The target is a bacterial PqqD family protein from the HPr-rel-A system. Its binding site spans strands, neighboring helices and connecting loops, offering an antibody exposed backbone, hydrophobic side chains and some charge.

Target sequence: MTTRIKDLAVSDNGFVFDPYSGSSFTTNAVGLHIIRRLQANASRSAILQSLDERFEGLTETLDRDLDDFLLVLRQQKLVDPDFRL

Starting antibody Fv: VH: QITLKESGPTLVKPTQTLTLTCTVSGFSLTSFGVNWIRQPPGKALEWLGVIWQDGSKDYNAAFMSRLTITKDNSKNQVVLTMNNMDPVDTATYYCARGLHPLVYRGLAYWGQGTLVTVSS VL: DIQMTQSPSSLSASVGDRVTITCKASQDIFKQLAWYQQKPGKAPKLLIYDASTRHTGVPDRFSGSGYGTDFTFTISSLQPEDIATYFCQQLFGFPFTFGQGTKLEIK

Computed backbone of the complex, before any changes:
């Protein structure tokens, strides 16, 4: 697995930049939390738990929001197409 | 089919509070944020703010002191409240949804807009 | 706030012409830019996002380019139905500011 997650430049404002490809995107607070947890090698369950603790109102959508963000990473080629967390 | 529709009063007197409702269909408010944008006649669009799926909000600082965005997920409604209206606030008000739930890429789905006139 | 300055403010062109509109950001916004078309009395329609990606259903004659502060929107062969006002919007940071618009008319 070639993962460039740890090499991403991430700002507190939610801007994400890949210095190798030049790809970028801007994400909201939920996406920023996810990318930082991924950079710290958090497991899926740890990410879901931290999302549930930090963001009120997400409980029923946590799995979907994580999967939606992972799809962005696949579309940006920052993880393999079949990457699973 | 994704739709958004603004409703509320079309005439407001100076100093009164404006309340507009955006009713959405074809997507869940637990899945996507909803933005409010306005356009004064003949002028540029102004982004007012967004309420996200988790209920968190981001506001344009220029309006933050008098602007509140709330929602009711079960009714598919997002509500804009703007206090202390002034004739310069006369504009067409839009609600809009982005392309992606987490990433800012552009406003792909817009309501038709509602013209709000502020005058004596 | 990030200011978005469009040029020109208005433009007249003939059917078949190549039309170019520019948008300058007051700071580096990378590729975080969208282009919209707005016809009179209607809501804006998203044409391009991420500076150069066409939204679904948008004809190939519409294109965008740019990175950083200078962005260009092009209609390769103007059609009568392209009469509208065109806006850029930055999506790098709040508030998500719009350019003042470019009104496009047919000669």
């Amino acid at each position: 697995m070639t993962t460039r997650i740890k090499d991403l430049a991430v700002s507190d404002n939610g801007f994400v930049f890949d210095p190798y490809s030049g790809s970028s995107f801007t994400t909201n607070a939920v996406g920023l939390h996810i990318i930082r947890r991924l950079q710290a090698n958090a497991s899926r369950s740890a990410i879901l738990q931290s999302l549930d603790e930090r963001f009120e109102g997400l409980t029923e959508t946590l799995d979907r929001d994580l999967d939606d963000f992972l799809l962005v990473l696949r579309q940006q080629k920052l993880v393999d197409p079949d990457f699973r967390l | 089919q994704i739709t958004l529709k603004e409703s509320g009063p079309t005439l407001v007197k100076p100093t009164q509070t404006l309340t507009l409702t955006c009713t959405v269909s074809g997507f869940s408010l637990t899945s996507f944020g909803v933005n409010w944008i306005r356009q004064p006649p003949g002028k540029a669009l102004e982004w007012l703010g967004v309420i996200w799926q988790d209920g968190s909000k981001d506001y344009n600082a220029a309006f933050m002191s008098r602007l509140t965005i709330t929602k009711d997920n079960s009714k598919n409604q997002v509500v804009l409240t703007m206090n202390n209206m002034d004739p310069v606030d006369t504009a067409t008000y839009y609600c809009a949804r982005g392309l992606h739930p987490l990433v800012y890429r552009g406003l792909a789905y817009w309501g038709q807009g509602t013209l709000v006139t502020v005058s004596s | 706030d990030i200011q978005m300055t469009q040029s020109p403010s208005s433009l007249s062109a003939s059917v078949g012409d190549r039309v170019t509109i520019t948008c300058k950001a007051s700071q580096d916004i990378f590729k975080q830019l969208a282009w919209y078309q707005q016809k009179p009395g209607k809501a804006p329609k998203l044409l391009i996002y991420d500076a150069s990606t066409r939204h679904t259903g948008v004809p190939d004659r519409f294109s965008g380019s740019g990175y950083g502060t200078d962005f260009t929107f092009t209609i390769s062969s103007l059609q009568p139905e392209d009469i509208a006002t065109y806006f850029c919007q930055q999506l790098f940071g709040f508030p998500f500011t719009f350019g003042q618009g470019t009104k496009l008319e047919i000669k």

None of these binders has been made or tested; structures and outcomes alike are computed. Binder residues carry H: (heavy chain) or L: (light chain), target residues have no prefix, and numbering runs sequentially along each chain.

At the start, the CDR-H3 backbone from H:Pro101 to H:Tyr104 hydrogen-bonds to Thr26, Thr27 and Asn28, while H:Leu102 rests against Val30 and Phe69. The light chain covers an aromatic patch of Phe15, Phe17 and Phe25. Each mutant is built on and compared with the current lead, the best design so far.

## Mutant 1

Q: Does H:T30S + H:V103L + L:F30N + L:L91I bind better or worse than the starting design?

A: Worse; predicted binding drops. Beforehand, H:Val103 meets Phe25 and Val72, and L:Phe30 lies against Phe15 and Phe17. Polar asparagine may suit those rings poorly, but the mutant cannot be placed reliably enough to tell.

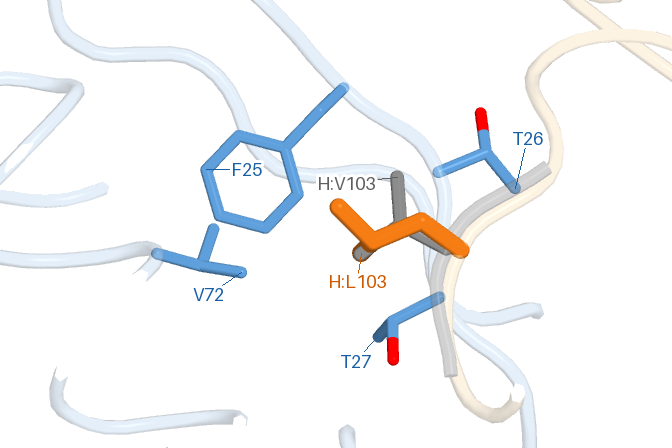
H:V103L near Phe25 and Val72, with the old side chain gray, the new one orange and target residues blue. Dashes in these pictures mark polar contacts in a single prediction; some don't hold up in repeat predictions, and the text doesn't count them.

## Mutant 2

Q: Briefly, what does H:S31F + H:P101N + H:Y104D + L:F92S do to binding?

A: It is predicted to impair it greatly. The replaced residues reach Arg64, Asp68, Thr26 through Asn28, and Phe15. With so much altered and no dependable new structure, no single swap takes the blame.

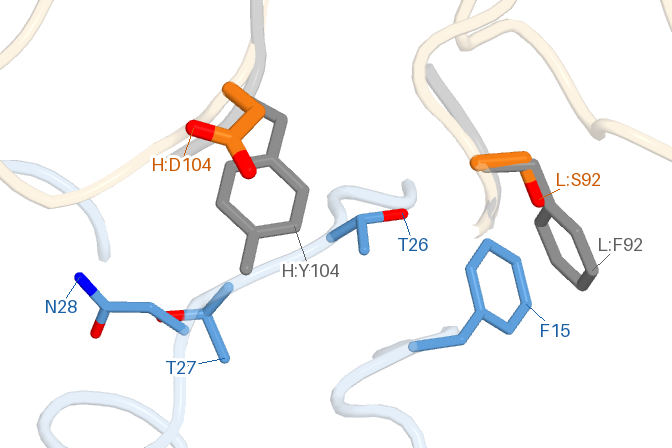
H:Y104D + L:F92S overlaid on the earlier pose, beside Phe15 and Thr26 through Asn28.

## Mutant 3

Q: Gain, loss or no change from H:T30W + H:S31W + L:F30L + L:L91H?

A: A large predicted loss. H:Thr30 grazes Thr61 and H:Ser31 hydrogen-bonds to Arg64 in the current lead. Adjacent tryptophans might crowd that helix, though the mutant's placement is uncertain.

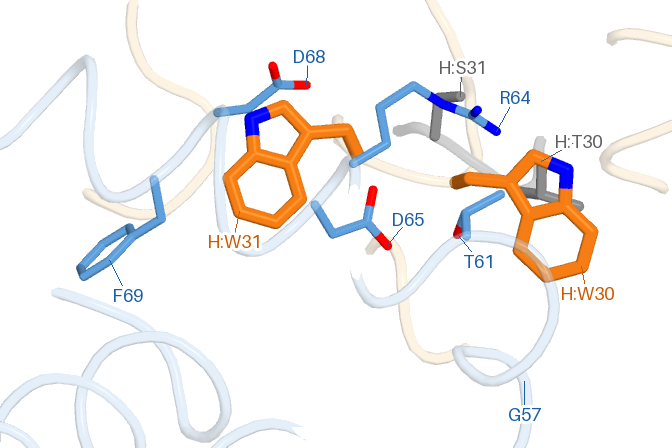
H:S31W + H:T30W near Gly57, Thr61 and Arg64.

## Mutant 4

Q: Does H:Y104V bind better or worse than the current lead?

A: Better; predicted binding improves, and this becomes the current lead. Valine keeps the backbone bond to Thr26 and contact with Asn28, but gives up Thr27. In CDR-H2, H:Trp52 gains Ala29 and H:Gln53 gains Val30 and a hydrogen bond to Asn28, while H:Asp54 leaves Leu58. The smaller side chain may let that loop settle more favorably.

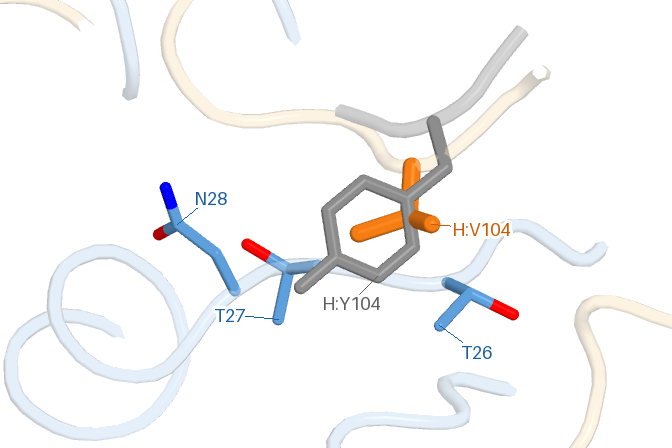
H:Y104V beside Thr26, Thr27 and Asn28.

## Mutant 5

Q: In short, how does H:W52E + H:Q53E + H:L102F + H:V104E affect binding?

A: It severely impairs modelled binding. All the replaced residues touch Asn28. Clustering three negative charges there could be costly, but no trustworthy pose emerges to show it.

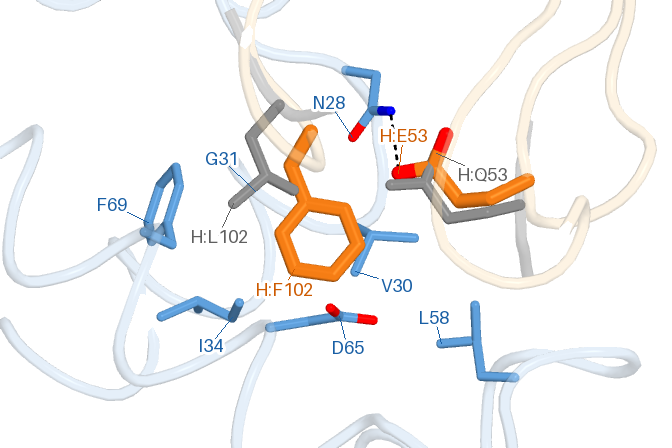
H:L102F + H:Q53E near Asn28, Val30 and Phe69.

## Mutant 6

Q: Gain, loss or no change from H:L102F alone?

A: A predicted loss. Phenylalanine preserves leucine's backbone bonds and trades Asp68 for Gly31, Ile34 and Asp65. Elsewhere some contacts form, but H:Trp52 loses Ala29, H:Val104 loses Asn28 and L:Phe94 loses Asn13. In this setting, fitting the ring may unsettle the surrounding interface.

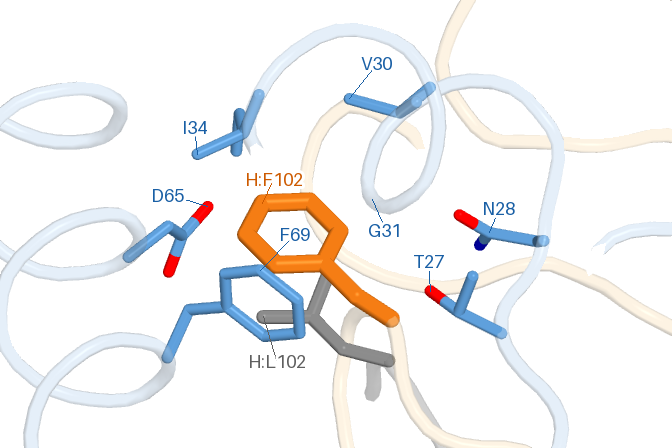
H:L102F among Val30, Gly31, Ile34, Asp65 and Phe69.

## Mutant 7

Q: Is H:D54T + H:L102K + H:V104Y + L:F94Q a better or worse binder?

A: Worse; computed binding drops, and the antibody sits differently. H:Lys102 pairs with Asp63, H:Tyr104 bonds to Ser45, and the salt bridge from H:Asp54 to Arg54 disappears. Lysine's charge plausibly fits badly between hydrophobic Val30 and Phe69.

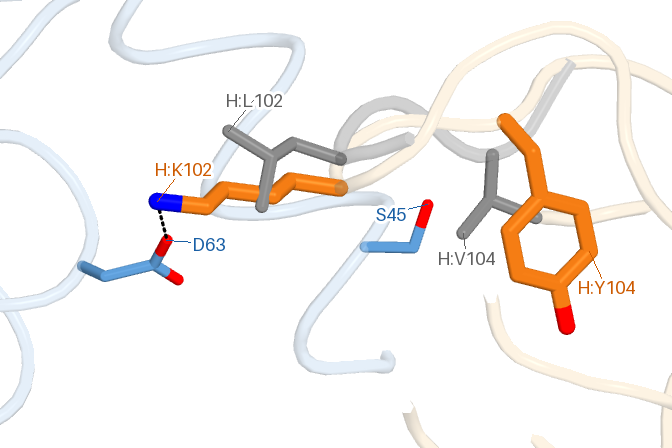
H:L102K + H:V104Y near Asp63 and Ser45, with the old binder overlaid on the new pose.

## Mutant 8

Q: Briefly, what does H:V103N + H:V104T + L:F30M + L:K31Y do to binding?

A: It is expected to impair it sharply. H:Val103 and L:Phe30 cover hydrophobic surface, including Phe25 and Phe15, so adding polarity and removing a ring may hurt. The new contacts remain unresolved.

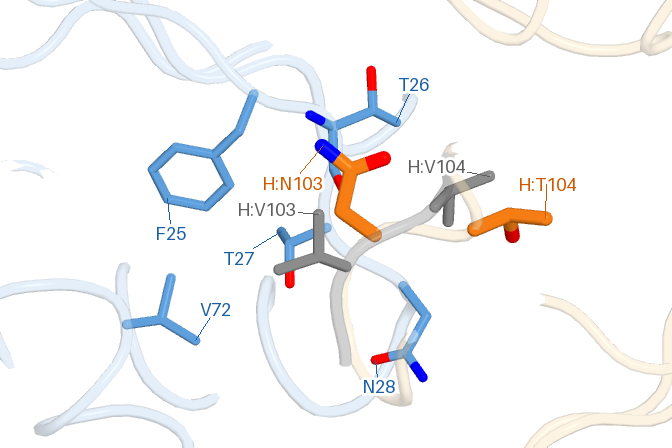
H:V103N + H:V104T overlaid on the earlier pose, near Phe25, Thr26 and Val72.

## Mutant 9

Q: Gain, loss or no change from H:W52E + H:P101K + H:L102F + H:V104Y?

A: A large predicted gain, and all four swaps carry forward. H:Glu52 hydrogen-bonds to Asn28, which tryptophan only leans against. H:Lys101 forms salt bridges with Asp65 and Asp68 despite nearby Arg64, H:Phe102 reaches Gly31 and Asp65, and H:Tyr104 recovers Thr27.

H:L102F loses on its own, and H:V104Y undoes an earlier gain, so the benefit seems to depend on the combination.

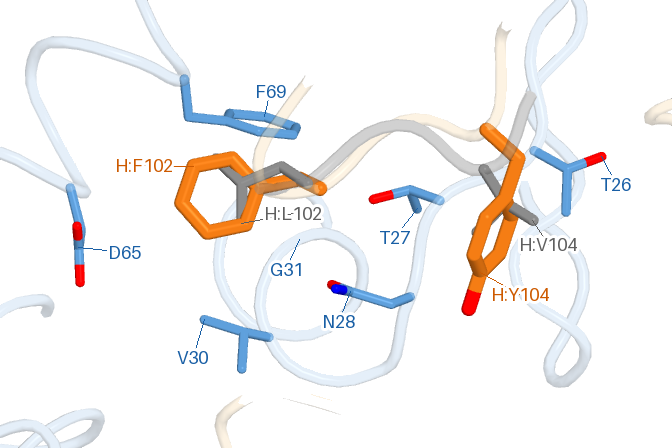
H:L102F + H:V104Y beside Thr26 through Asn28, Val30 and Phe69.

## Mutant 10

Q: Does H:T30F + H:D54V + H:K101Y + L:F92T bind better or worse?

A: Worse; predicted binding drops. H:Tyr101 replaces the salt bridges with hydrogen bonds to Arg64 and Asp68, and H:Val54 adds Leu58. L:Thr92 still touches Phe15, but without a ring. Lost charge pairing or aromatic contact could be responsible.

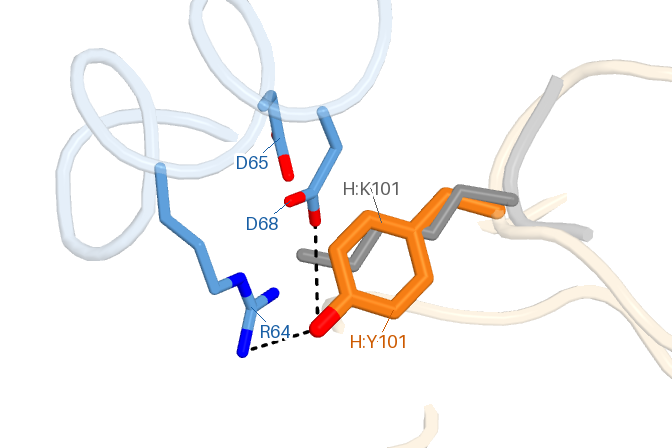
H:K101Y beside Arg64, Asp65 and Asp68.

## Mutant 11

Q: In short, how does H:G55N + H:K101P + H:Y104F + H:R105L affect binding?

A: It has essentially no predicted effect, so the current lead stays. Proline gives up the salt bridges but keeps the backbone bond to Asn28, and H:Phe104 matches tyrosine's contacts. New hydrogen bonds from H:Ser31 to Thr61 and Asp65 may compensate.

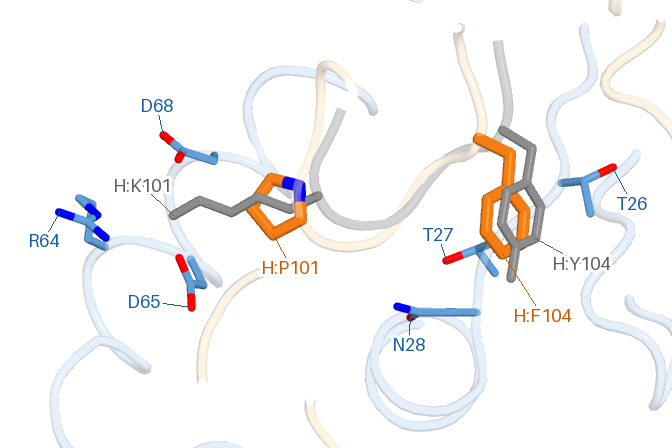
H:Y104F + H:K101P near Thr26 through Asn28, Asp65 and Asp68.

## Mutant 12

Q: Gain, loss or no change from H:D54Y + H:F102L + H:Y104N + L:Q32M?

A: A computed loss. H:Leu102 lets go of Val30, Gly31 and Asp65, H:Asn104 holds only Thr26, and L:Met32 lacks glutamine's hydrogen bonds to Ser24 and Thr26. H:Tyr54 adds bonds to Thr61 and Asp65, apparently too little to offset the thinner center.

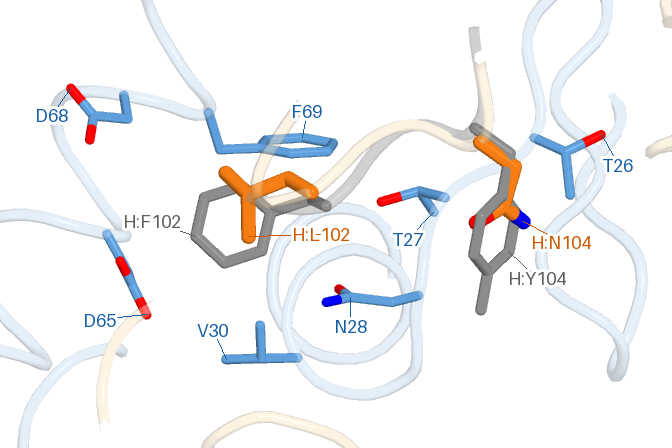
H:F102L + H:Y104N near Thr26, Val30 and Phe69.

## Mutant 13

Q: Is H:E52W + H:Y104F + H:R105L + L:F96W a better or worse binder?

A: Worse; modelled binding drops. H:Trp52 forfeits the hydrogen bond to Asn28, and L:Phe92 loses its backbone bond to Thr26. Mutant 11 tolerates H:Y104F + H:R105L, so suspicion falls on the tryptophans, though L:Trp96 makes no lasting contact itself.

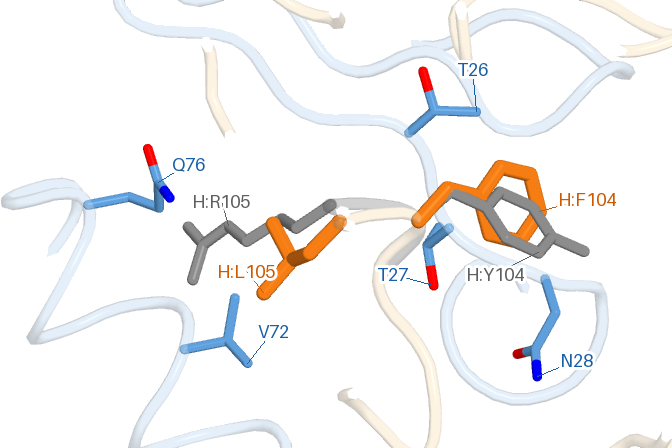
H:Y104F + H:R105L near Thr26 through Asn28, Val72 and Gln76.

## Mutant 14

Q: Briefly, what does H:F102A + H:Y104F + L:L91Y + L:F92P do to binding?

A: It greatly impairs predicted binding. H:Ala102 keeps its backbone bonds but otherwise reaches only Phe69, probably leaving a gap. H:Phe104 no longer lies snugly along the strand, and L:Pro92 loses the backbone bond to Thr26, although H-bonding to that residue appears at L:Tyr91.

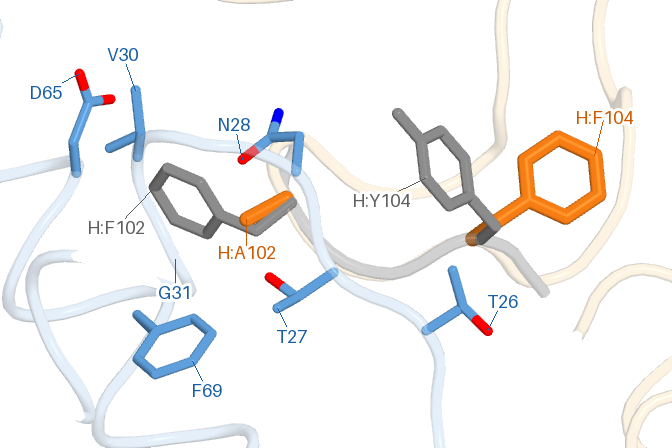
H:F102A + H:Y104F beside Thr26, Val30, Gly31 and Phe69.

## Mutant 15

Q: Gain, loss or no change from H:D54E + H:K101P + H:Y104P + L:F96W?

A: A large predicted loss, with no reliable placement. H:Tyr104 pairs backbone to backbone with Thr26. Proline lacks the amide hydrogen and restricts the loop's shape, making H:Y104P a likely, though unisolated, cause.

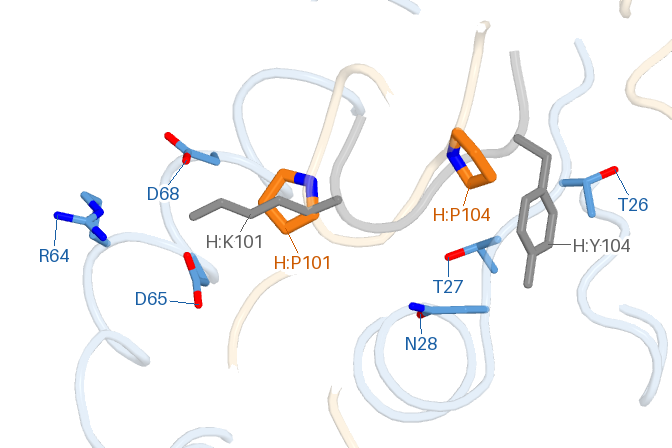
H:K101P + H:Y104P near Thr26, Asn28 and Asp65.

## Mutant 16

Q: Does H:S31E + H:F102W + L:D50S + L:L91Q bind better or worse?

A: Far worse; expected binding falls steeply. H:Trp102 keeps most of phenylalanine's contacts but misses Gly31, and a backbone bond to Thr26 shifts from L:Phe92 to L:Gln91. These modest changes don't explain so large a drop.

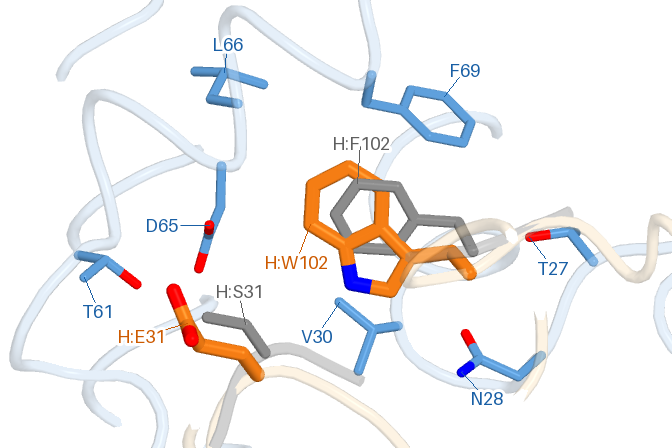
H:F102W + H:S31E near Val30, Thr61, Asp65 and Phe69.

## Mutant 17

Q: In short, how does H:D54E + H:D58N + H:K101P + L:K31Q affect binding?

A: It improves predicted binding, and this becomes the current lead. L:Gln31 exchanges lysine's hydrogen bond to Gln76 for bonds to Ser24. H:Pro101 rests on Asp65 without salt bridges, while H:Ser31 bonds to Asp65 and H:His100 to the Asp68 backbone. H:Glu54 keeps Phe55 but loses Val30, and H:Asn58 stays off the target. The new hydrogen bonds may account for the gain, but no swap is isolated.

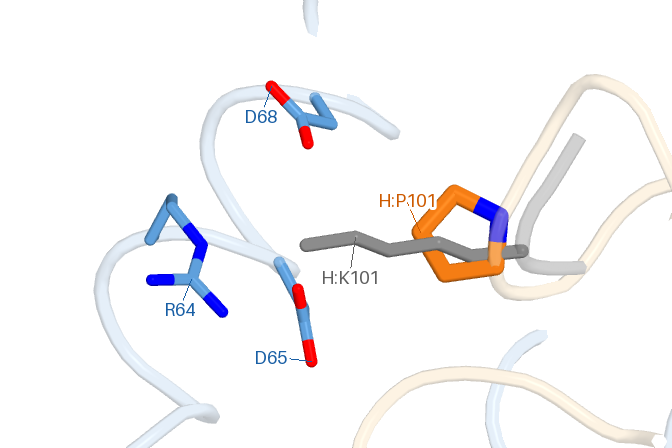
H:K101P beside Arg64, Asp65 and Asp68.

## Mutant 18

Q: Gain, loss or no change from H:E52W + H:H100R + H:Y104P + L:F30Y?

A: A large computed loss. H:Pro104 loses the backbone bond to Thr26 and merely brushes it, while H:Trp52 and H:Pro101 no longer hydrogen-bond to Asn28. A new salt bridge from H:Arg100 to Asp68 apparently cannot make up for this.

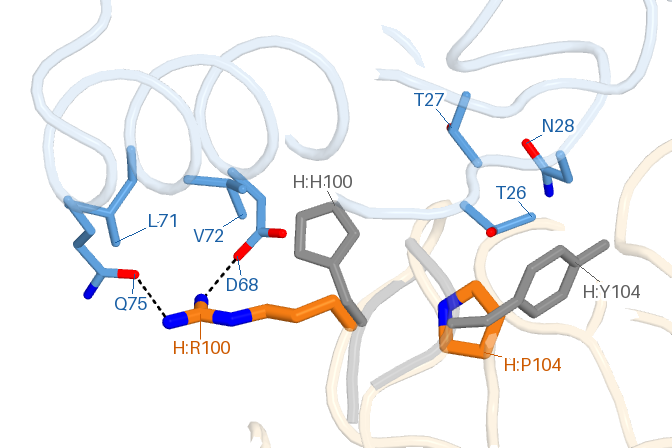
H:H100R + H:Y104P near Thr26, Asp68, Val72 and Gln75.

## The resulting design

Mutant 17 is the overall best, with a confidently modelled interface and far better predicted binding than the start. Its net swaps are H:W52E + H:D54E + H:D58N + H:L102F + L:K31Q.

Final sequence: VH: QITLKESGPTLVKPTQTLTLTCTVSGFSLTSFGVNWIRQPPGKALEWLGVIEQEGSKNYNAAFMSRLTITKDNSKNQVVLTMNNMDPVDTATYYCARGLHPFVYRGLAYWGQGTLVTVSS VL: DIQMTQSPSSLSASVGDRVTITCKASQDIFQQLAWYQQKPGKAPKLLIYDASTRHTGVPDRFSGSGYGTDFTFTISSLQPEDIATYFCQQLFGFPFTFGQGTKLEIK

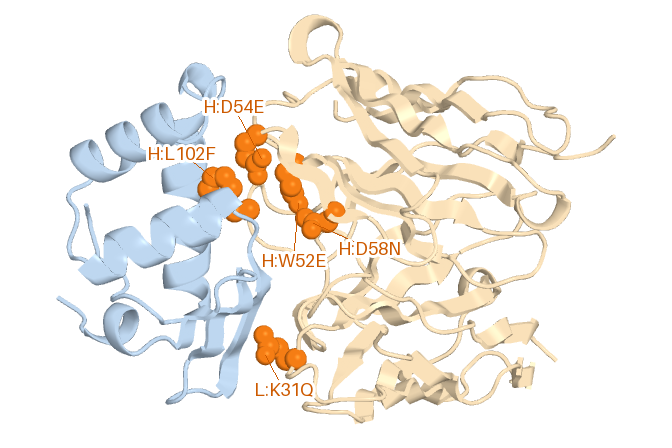
The whole final complex, with the target pale blue, the binder pale orange and side chains that differ from the start as orange spheres.

## What this target wants

The predictions favor a CDR-H3 backbone that hydrogen-bonds along Thr26 to Asn28. At H:102 they favor a hydrophobic side chain between Val30 and Phe69: leucine in the early setting, phenylalanine in the later one. Tyrosine, valine and phenylalanine can each serve at H:104, depending on context. H:101 accepts proline or lysine, so its salt bridges look optional.

Around that core, the best models place polar H:Glu52 and H:Gln53 at Asn28, L:Gln31 and L:Gln32 at Ser24, and H:Ser31 and H:His100 along the helix bearing Asp65 and Asp68. Hydrophobic H:Val103, L:Phe30 and L:Phe92 cover the aromatic patch.

The warnings come from combined swaps and are therefore tentative. The predictions disfavor proline or acidic residues at H:104; alanine, lysine or tryptophan at H:102; bulky rings at H:31; and stripping the light chain's phenylalanines from the aromatic patch.